Q: What surface of the target does this binder cover?

A: The target is the major tail protein, and the two-helix minibinder covers a short helix, neighbouring loops and the end of the chain. The patch is rich in alanine and threonine, with a few charged and larger nonpolar side chains. All structures and outcomes here are computed, not measured.

Q: The target sequence is: MAGAKTLADGRIALWALTAKPANLAKPTITEITAGKKISCRILKNDYALGAESDTEINEQEMCKKGEGKAPGPTTYAGNITVLRYLDEAGKPVAADDFVWDLIKKKGTTIWLVEREGPDEAKEIEDGDIVSVYEAVLGTPTKPSDRFAGYIKRTAKLNIMDAAEDVAVGMAAL

The starting binder is: SNFAPAIDLSGYSRRQQRLIRRAQRLDRQTLRAAKRADRTGSPADDARTLRLAQQFVATLNQL

Backbone model:
Amino acid sequence: MAGAKTLADGRIALWALTAKPANLAKPTITEITAGKKISCRILKNDYALGAESDTEINEQEMCKKGEGKAPGPTTYAGNITVLRYLDEAGKPVAADDFVWDLIKKKGTTIWLVEREGPDEAKEIEDGDIVSVYEAVLGTPTKPSDRFAGYIKRTAKLNIMDAAEDVAVGMAAL
Amino acid sequence: SNFAPAIDLSGYSRRQQRLIRRAQRLDRQTLRAAKRADRTGSPADDARTLRLAQQFVATLNQL
């Protein structure tokens, strides 16, 4: 009997770290908990984070027969839209608008930790499987449809390094 | 706890043992600071948590 498929809705959690992890492939609970959980402050419909495709190497030695097609570097997708939380005077409400502070400056590096599968609200635990991305932020942009929804900003995530499907653990020794 | 509670230190040098013990202290301090920052939402608590996390990571990188 085949196992049940898992719906993605409500099952993706995201943390943003401003302290670089010691080892992207061995993230610790302490490192993740020191960051900020941001999944409830970003839109799901345009969220993109992860490996997209490999480039293709079409070069081969003269002595070889056939096509020389080999996988090259992986291309990563990176896009988030943050919701803005402003008071009646248009000033940021710090307790809610903190994700904007993390992403507002072009060229800032953040580390993103994504967990897929458990309920989004579940706290990070030893053995959780996550993917960790080192991301450099692009210039945030305003939506083209300014009046169709909430005030928000969209940023490209330029992924510089990644460790996908790794286990969260205690501090590595 | 986020450190294995019974780390066998016998295979490590004295320097490594000092670093491991420092990392264990920083681990506890960082987790407490993070919990406080979540409760208060204050920028000062966030800054303290970040500083401790950076010290924790720096200590791990020396191992």

The first trial makes p.Pro5Asn and p.Phe56Trp in the binder. Pro5 has no steady partner, while Phe56, in the second helix, rests against target Thr30 and Ala171. Does the pair leave binding unchanged?

A: No, predicted binding drops sharply, and the starting design remains the baseline. No reliable pose emerges. Tryptophan may be too bulky here, though neither replacement is tested alone.

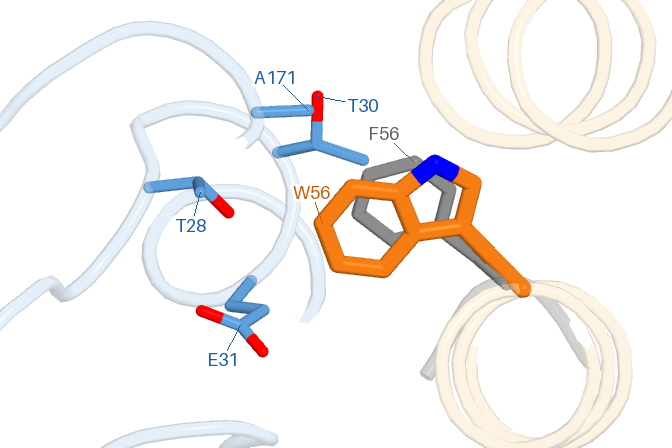
The p.Phe56Trp variant is laid onto the earlier pose, with the old side chain gray, the new one orange, and target Thr28, Thr30, Glu31 and Ala171 blue. The close-ups each come from a single predicted structure, whose polar contacts are dashed; the text goes by what most predictions agree on, which may be fewer bonds.

Q: Next come p.Asn2Ser, p.Gln24Lys and p.Val57Thr. Binder Asn2 shares a backbone hydrogen bond with target Ala171, Gln24 has no steady contact, and Val57 meets target Ala22 and Glu31. Would this variant bind more weakly than the baseline, or more strongly?

A: More strongly, by prediction, and it becomes the baseline. Ser2 touches target Thr28 and Ile29 and hydrogen-bonds to target Thr30. Thr57 meets target Pro21 and Ala22 and hydrogen-bonds to Glu31, while Lys24 stays free. Either new hydroxyl could contribute.

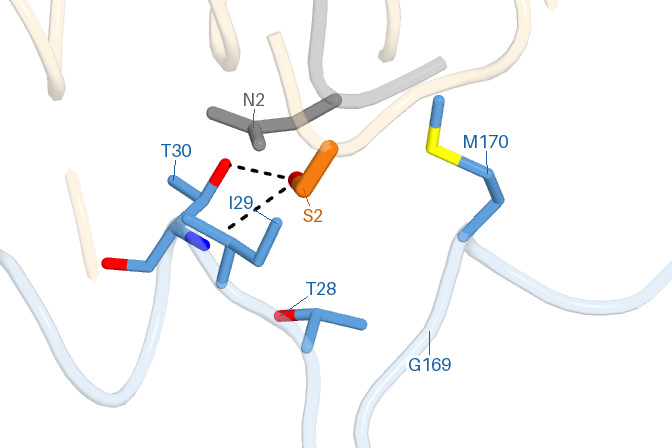
Replacement p.Asn2Ser is shown with target Thr28, Ile29 and Thr30.

Q: Now take p.Leu31Arg, p.Thr49Leu and p.Leu50Tyr. Binder Leu31 lies against target Thr30 and Thr33, Thr49 against target Ala34, and Leu50 against target Thr18 and Ala19. Would adopting them improve the binder?

A: No, a large predicted setback, with no dependable placement. Larger side chains, one of them charged, may fit poorly against these small target residues.

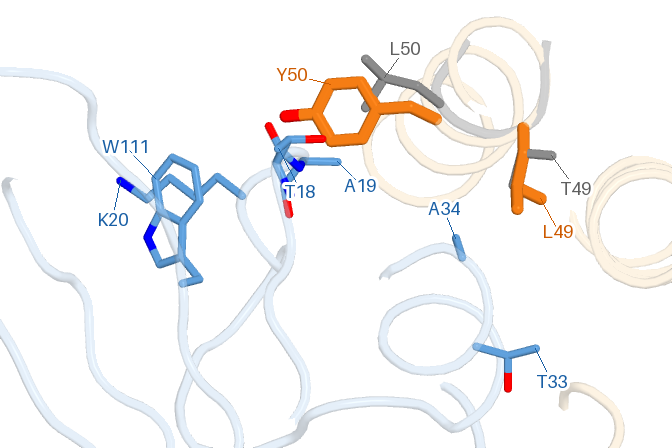
Replacements p.Leu50Tyr and p.Thr49Leu are overlaid on the earlier pose near target Thr18, Ala19 and Ala34.

Q: Binder Pro5 only grazes target Met170, and Ala53 only grazes target Ala19 and Ala34. Do p.Pro5Asn and p.Ala53Val make it bind better?

A: Yes, modelled binding goes up, and both carry forward. Val53, in the second helix, settles against target Glu31 and Ala34, plausibly filling spare room, while Asn5 has no steady partner. Elsewhere, binder Phe3 gains target Met170 and binder Asp38 forms a salt bridge with target Lys36, although binder Ser2, Leu50 and Thr57 lose some contact. Since Asn5 is tolerated here, tryptophan looks the likelier problem in the first trial.

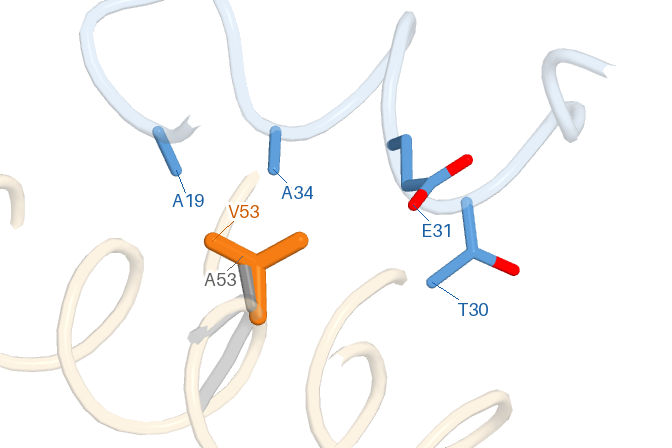
Replacement p.Ala53Val is shown with target Ala19, Glu31 and Ala34.

Q: Binder Ile7, in the opening loop, touches target Met170 and Leu173, and Val53 touches target Glu31 and Ala34. Do p.Ile7Val and p.Val53Phe reduce affinity?

A: Yes, predicted affinity falls greatly, and the pose becomes uncertain. A phenyl ring probably overfills the space valine occupies, though the loop replacement may contribute.

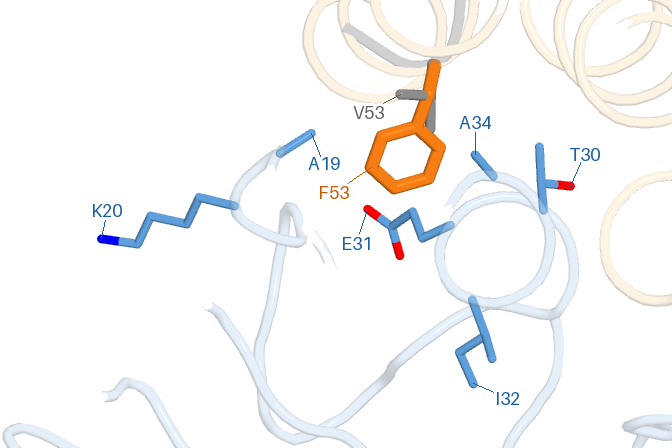
Replacement p.Val53Phe is overlaid on the earlier pose near target Ala19, Glu31 and Ala34.

Q: Another trial combines p.Val53Leu, p.Gln54Asp and p.Asn61Phe. Binder Val53 has those same partners, Gln54 brushes target Ala19, and Asn61 meets target Ala22. What's the binding outcome?

A: A large predicted reduction, without a trustworthy pose. Leucine may also be too long for position 53, but an aspartate near acidic target Glu31, or the added ring, could be responsible.

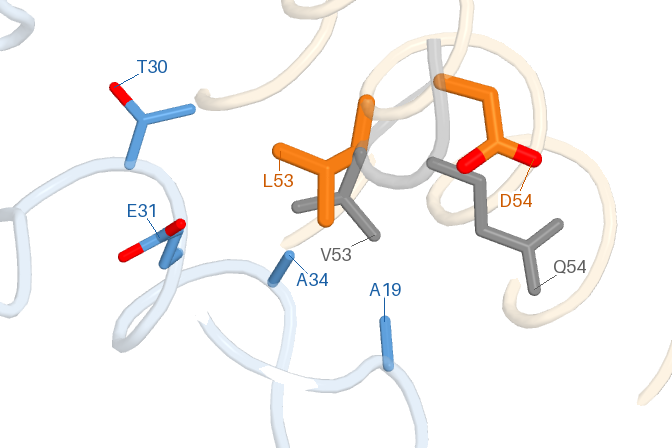
Replacements p.Val53Leu and p.Gln54Asp appear with target Ala19, Glu31 and Ala34.

Q: Binder Phe56 covers target Thr28, Thr30 and Glu31, while Thr57 touches target Ala22 and hydrogen-bonds to Glu31. Do p.Phe56Thr and p.Thr57Ser leave binding unchanged?

A: No, computed binding goes far down, and the binder cannot be placed reliably. Serine retains a hydroxyl, so losing phenylalanine's broad nonpolar face seems the likelier cause.

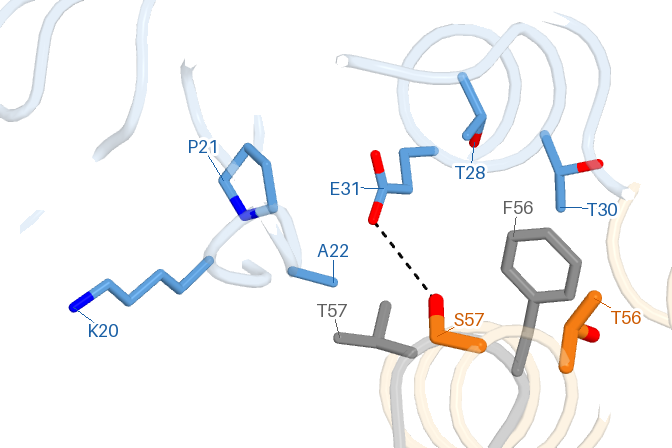
Replacements p.Thr57Ser and p.Phe56Thr appear with target Ala22, Thr30 and Glu31.

Q: Binder Ile7 still touches target Met170 and Leu173, whereas Thr59 has no steady partner. Would the variant with p.Ile7Ser and p.Thr59Val bind more weakly or more strongly?

A: More strongly, the prediction says, making this the baseline. Neither new residue holds a target contact. Binder Leu31 gains target Thr30, while the contacts of binder Phe3 with target Met170 and binder Asp38 with target Lys36 disappear. These shifts do not readily explain the gain.

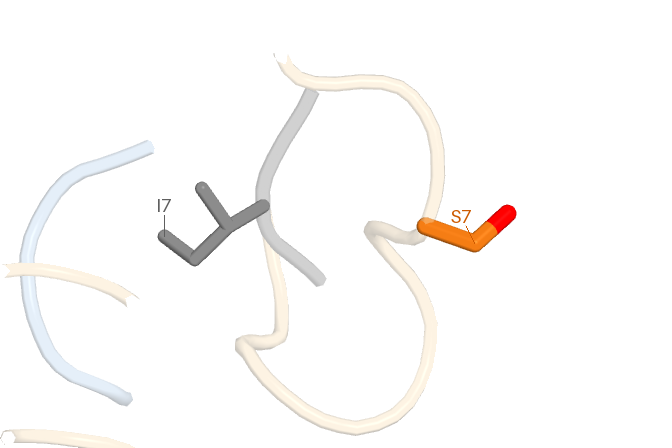
Replacement p.Ile7Ser is shown with the old binder laid onto the new pose and no target residue close enough to draw.

Q: Binder Ser2 now only skims target Met170, and Ser7 is free. Would adopting p.Ser2Asn and p.Ser7Gly improve on the baseline?

A: No, it is a predicted sideways move, so the baseline stays. Asn2 sits more fully against target Met170 and Gly7 remains free, suggesting that neither serine is essential.

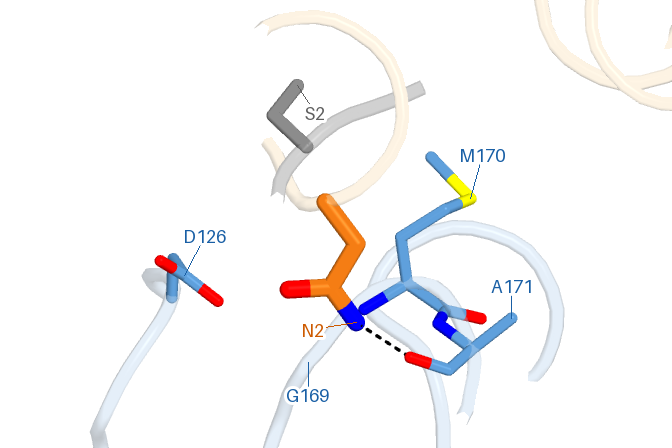
Replacement p.Ser2Asn appears with target Gly169, Met170 and Ala171.

Q: Binder Ser2 skims target Met170, Tyr12 meets target Leu173, and Asp27, in the first helix, hydrogen-bonds to target Thr30. Do p.Ser2Phe, p.Tyr12Phe and p.Asp27Trp make it bind better?

A: No, it is expected to bind far worse, with no settled pose. Trading a small hydrogen-bond acceptor for tryptophan at position 27 is a plausible cause, but is not isolated.

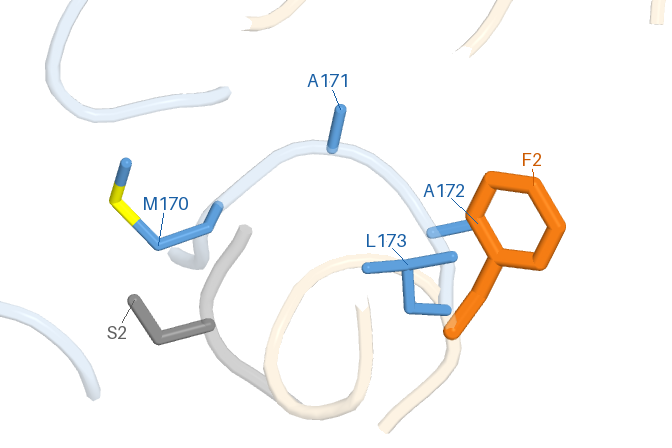
Replacement p.Ser2Phe is overlaid on the earlier pose near target Met170, Ala171 and Leu173.

Q: Binder Phe3 lies along target Ala171, Ala172 and Leu173. Binder Thr57 touches target Pro21 and Ala22 and hydrogen-bonds to Glu31. Do p.Phe3Tyr and p.Thr57Leu reduce affinity?

A: Yes, modelled affinity drops steeply. Tyr3 shifts to target Met170 and Ala171, and Leu57 touches target Ala22 and Glu31 without the hydrogen bond. Binder Val53 and Phe56 lose target Glu31, and binder Leu60 loses target Ala22. The longer leucine may push the second helix away, though tyrosine's hydroxyl could also disturb the fit.

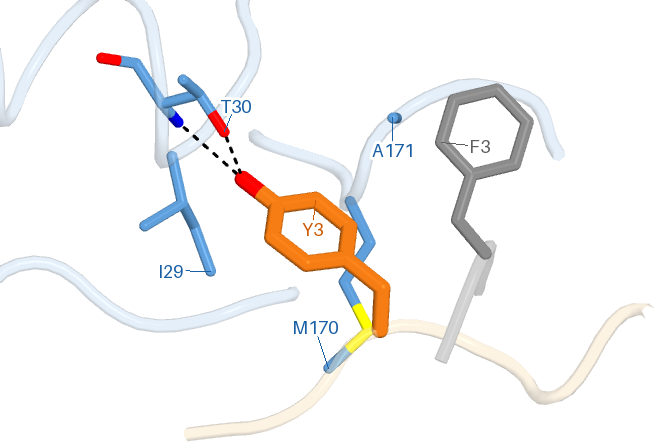
Replacement p.Phe3Tyr appears near target Met170 and Ala171, with the old binder laid onto the new pose.

Q: With binder Ser2 still skimming target Met170 and Thr57 bonded to target Glu31, what's the outcome of p.Ser2Asn and p.Thr57Val?

A: No meaningful shift is predicted, and neither is kept. Asn2 has no steady partner, and Val57 touches target Ala22 and Glu31. Valine shares threonine's branched shape, so size may matter more here than the hydrogen bond. This also weakens the hydroxyl explanation for the second trial.

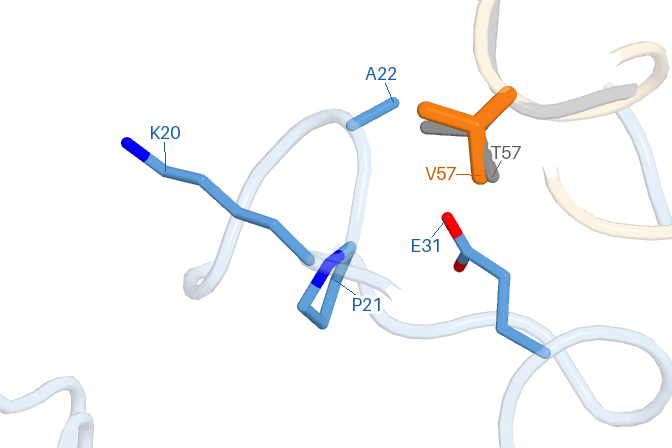
Replacement p.Thr57Val is shown with target Pro21, Ala22 and Glu31.

Q: Binder Thr49 rests on target Ala34, and Leu50 on target Ala19. Do p.Thr49Ser and p.Leu50Asn leave binding unchanged?

A: No, predicted binding goes down. Ser49 scarcely reaches target Ala34, although binder Ala34 now touches that residue, and Asn50 hydrogen-bonds to target Thr18. Lost nonpolar contact may outweigh those gains.

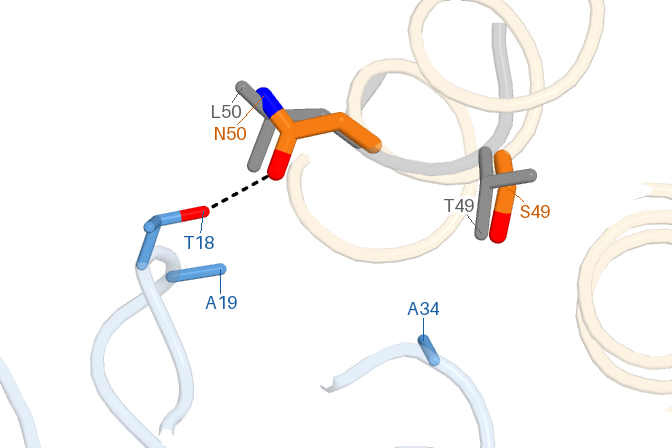
Replacements p.Leu50Asn and p.Thr49Ser appear with target Thr18, Ala19 and Ala34.

Q: Binder Ser1 brushes target Met170 and Ala171, and binder Thr30 touches the target's own Thr30. Would p.Ser1Arg with p.Thr30Asn give weaker or stronger binding?

A: Much weaker, by prediction. Arg1 has no steady partner. Asn30 still touches target Thr30 and hydrogen-bonds to its backbone, yet binder Leu31 loses that residue and binder Asn61 loses target Ala22. The added bond may come at the expense of the surrounding fit.

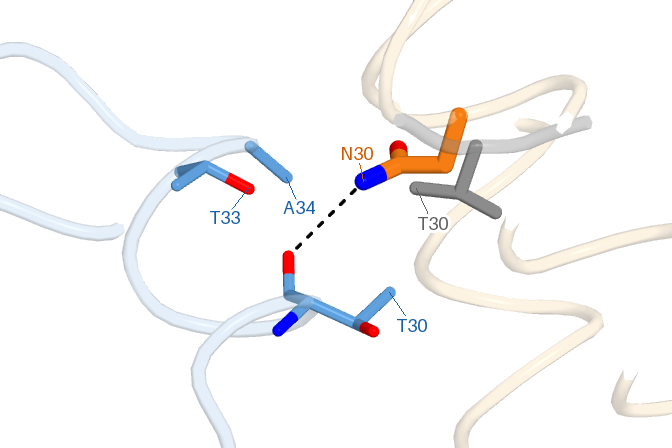
Replacement p.Thr30Asn is shown with target Thr30, Thr33 and Ala34.

Q: Consider p.Ser1Gln, p.Leu31Arg and p.Thr49Ala. Binder Ser1 brushes target Met170 and Ala171, Leu31 meets target Thr30 and Thr33, and Thr49 meets target Ala34. Would switching improve the binder?

A: No, a major computed setback, with the pose unresolved. Both variants carrying Arg31 fare badly, hinting that charge suits this spot poorly, but both also alter Thr49.

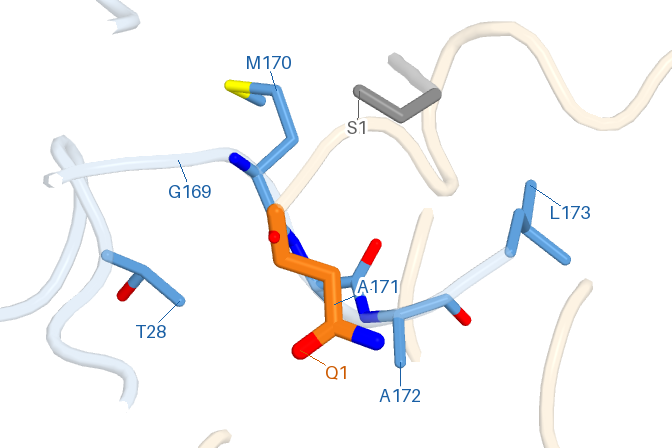
Replacement p.Ser1Gln is overlaid on the earlier pose near target Met170 and Ala171.

Q: Binder Ser2 grazes target Met170, and Lys24 has no steady contact. Do p.Ser2Asn and p.Lys24Arg reduce affinity?

A: No, predicted affinity stays about level, and the baseline stands. Asn2 rests against target Met170, while Arg24 keeps the positive charge and stays off the target, so presumably little changes.

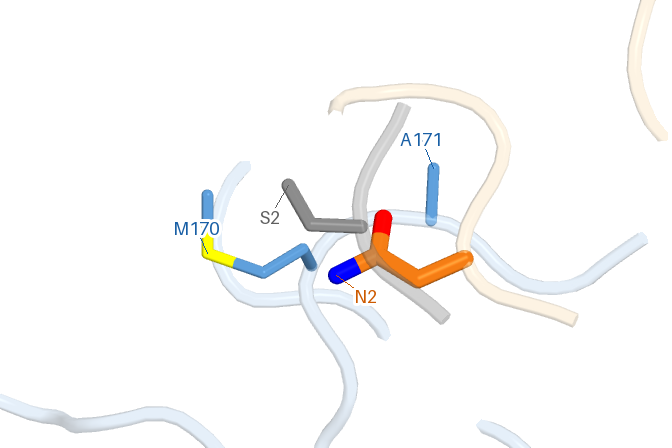
Replacement p.Ser2Asn is shown beside target Met170 and Ala171.

Q: Binder Ala34 touches target Thr33, and binder Asp46 forms a salt bridge with target Lys36. What's the outcome of p.Ala34Val and p.Asp46Asn?

A: A large reduction in modelled binding. Val34 reaches target Thr33 and Ala34, but neutral Asn46 hardly meets target Lys36, and binder Phe3 loses target Ala171. The missing charge pair is a likely cause, though valine's bulk could also shift the binder.

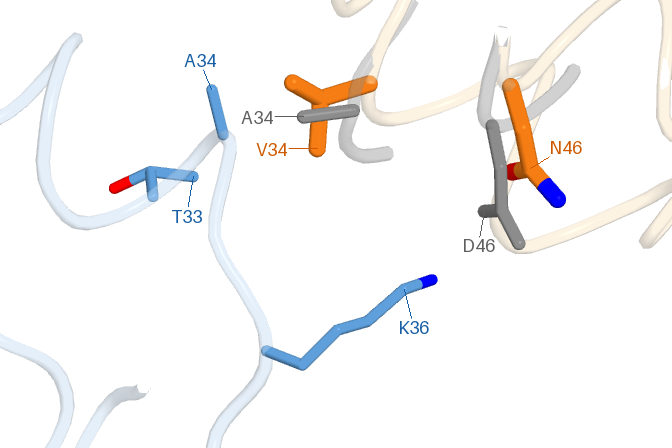
Replacements p.Ala34Val and p.Asp46Asn appear with target Thr33, Ala34 and Lys36.

Q: Binder Leu31 meets target Thr30 and Thr33, and Phe56 covers target Thr30, Glu31 and Ala171. Do p.Leu31Phe and p.Phe56Ser leave binding unchanged?

A: No, predicted binding falls heavily, and no convincing pose remains. Position 31 may be crowded while position 56 loses its nonpolar cover.

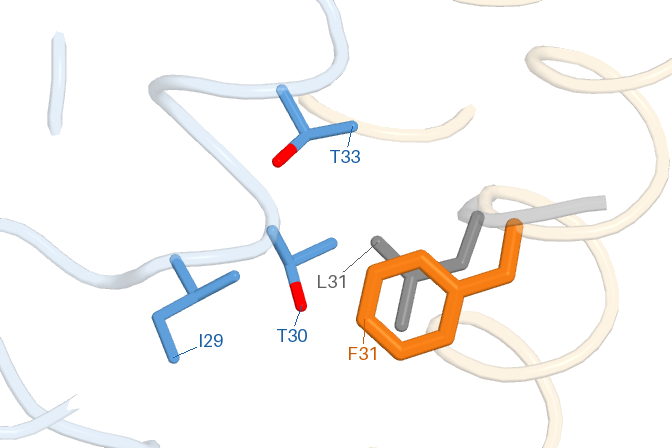
Replacement p.Leu31Phe is overlaid on the earlier pose near target Ile29, Thr30 and Thr33.

Q: Binder Tyr12 touches target Leu173, and Leu50 touches target Ala19. Would p.Tyr12Met with p.Leu50Asn bind more weakly or more strongly?

A: Probably neither; the predictions are roughly equal, and the baseline stays. Met12 has no steady partner, and Asn50 again hydrogen-bonds to target Thr18. Its tolerance here points to p.Thr49Ser as the likelier cause of the loss when those two were paired.

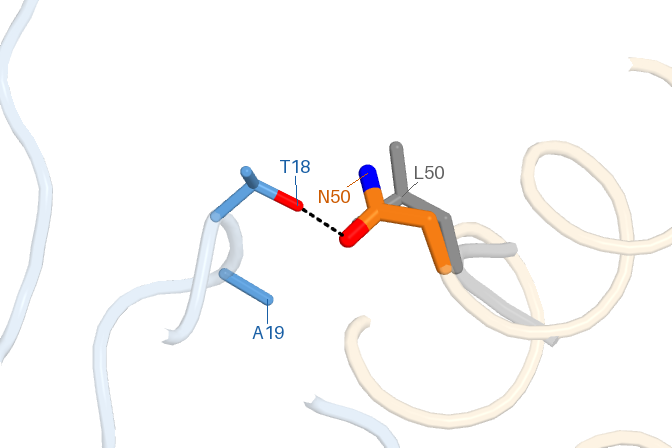
Replacement p.Leu50Asn is shown with target Thr18 and Ala19.

Q: Which design comes out best overall?

A: The baseline from the eighth trial, predicted to bind far better than the start, with a confidently modelled interface. It carries p.Asn2Ser, p.Pro5Asn, p.Ile7Ser, p.Gln24Lys, p.Ala53Val, p.Val57Thr and p.Thr59Val.

Its sequence is: SSFANASDLSGYSRRQQRLIRRAKRLDRQTLRAAKRADRTGSPADDARTLRLVQQFTAVLNQL

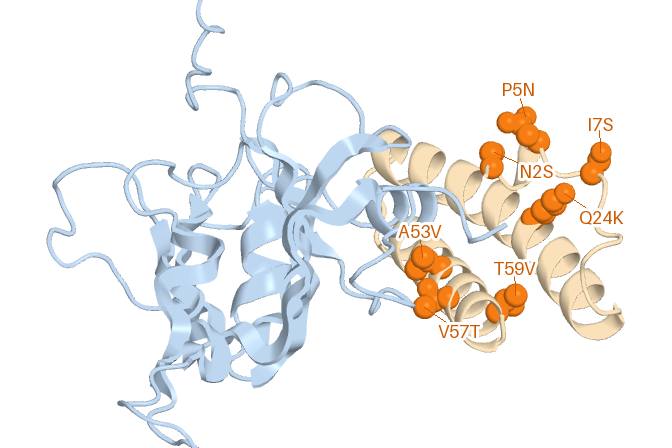
The final complex shows the target in pale blue and the binder in pale orange, with side chains that differ from the start as orange spheres.

Q: What does this target want from a binder?

A: The predictions favor closely sized side chains, although every trial combines replacements, so each preference is an inference. On the binder's second helix, they favor valine at 53 against target Glu31 and Ala34, phenylalanine at 56 across target Thr30, Glu31 and Ala171, and compact threonine or valine at 57 beside target Ala22. Binder Thr49 and Leu60 flank this group, and Asp46 supplies a negative charge for target Lys36.

On the first helix, they favor keeping binder Asp27 for its hydrogen bond, with Thr30, Leu31 and small Ala34 against the target's helical threonines. Binder Phe3 and Ile20 give nonpolar cover to target Leu173. Binder positions 2, 7, 12, 24 and 50 appear to allow some variation.

The predictions disfavor side chains larger than valine at 53 or 57, enlarging or shrinking Phe56, bulk or charge at 31, trimming Thr49, and neutralizing Asp46. They tend to reward preserving the close fit over adding a hydrogen bond.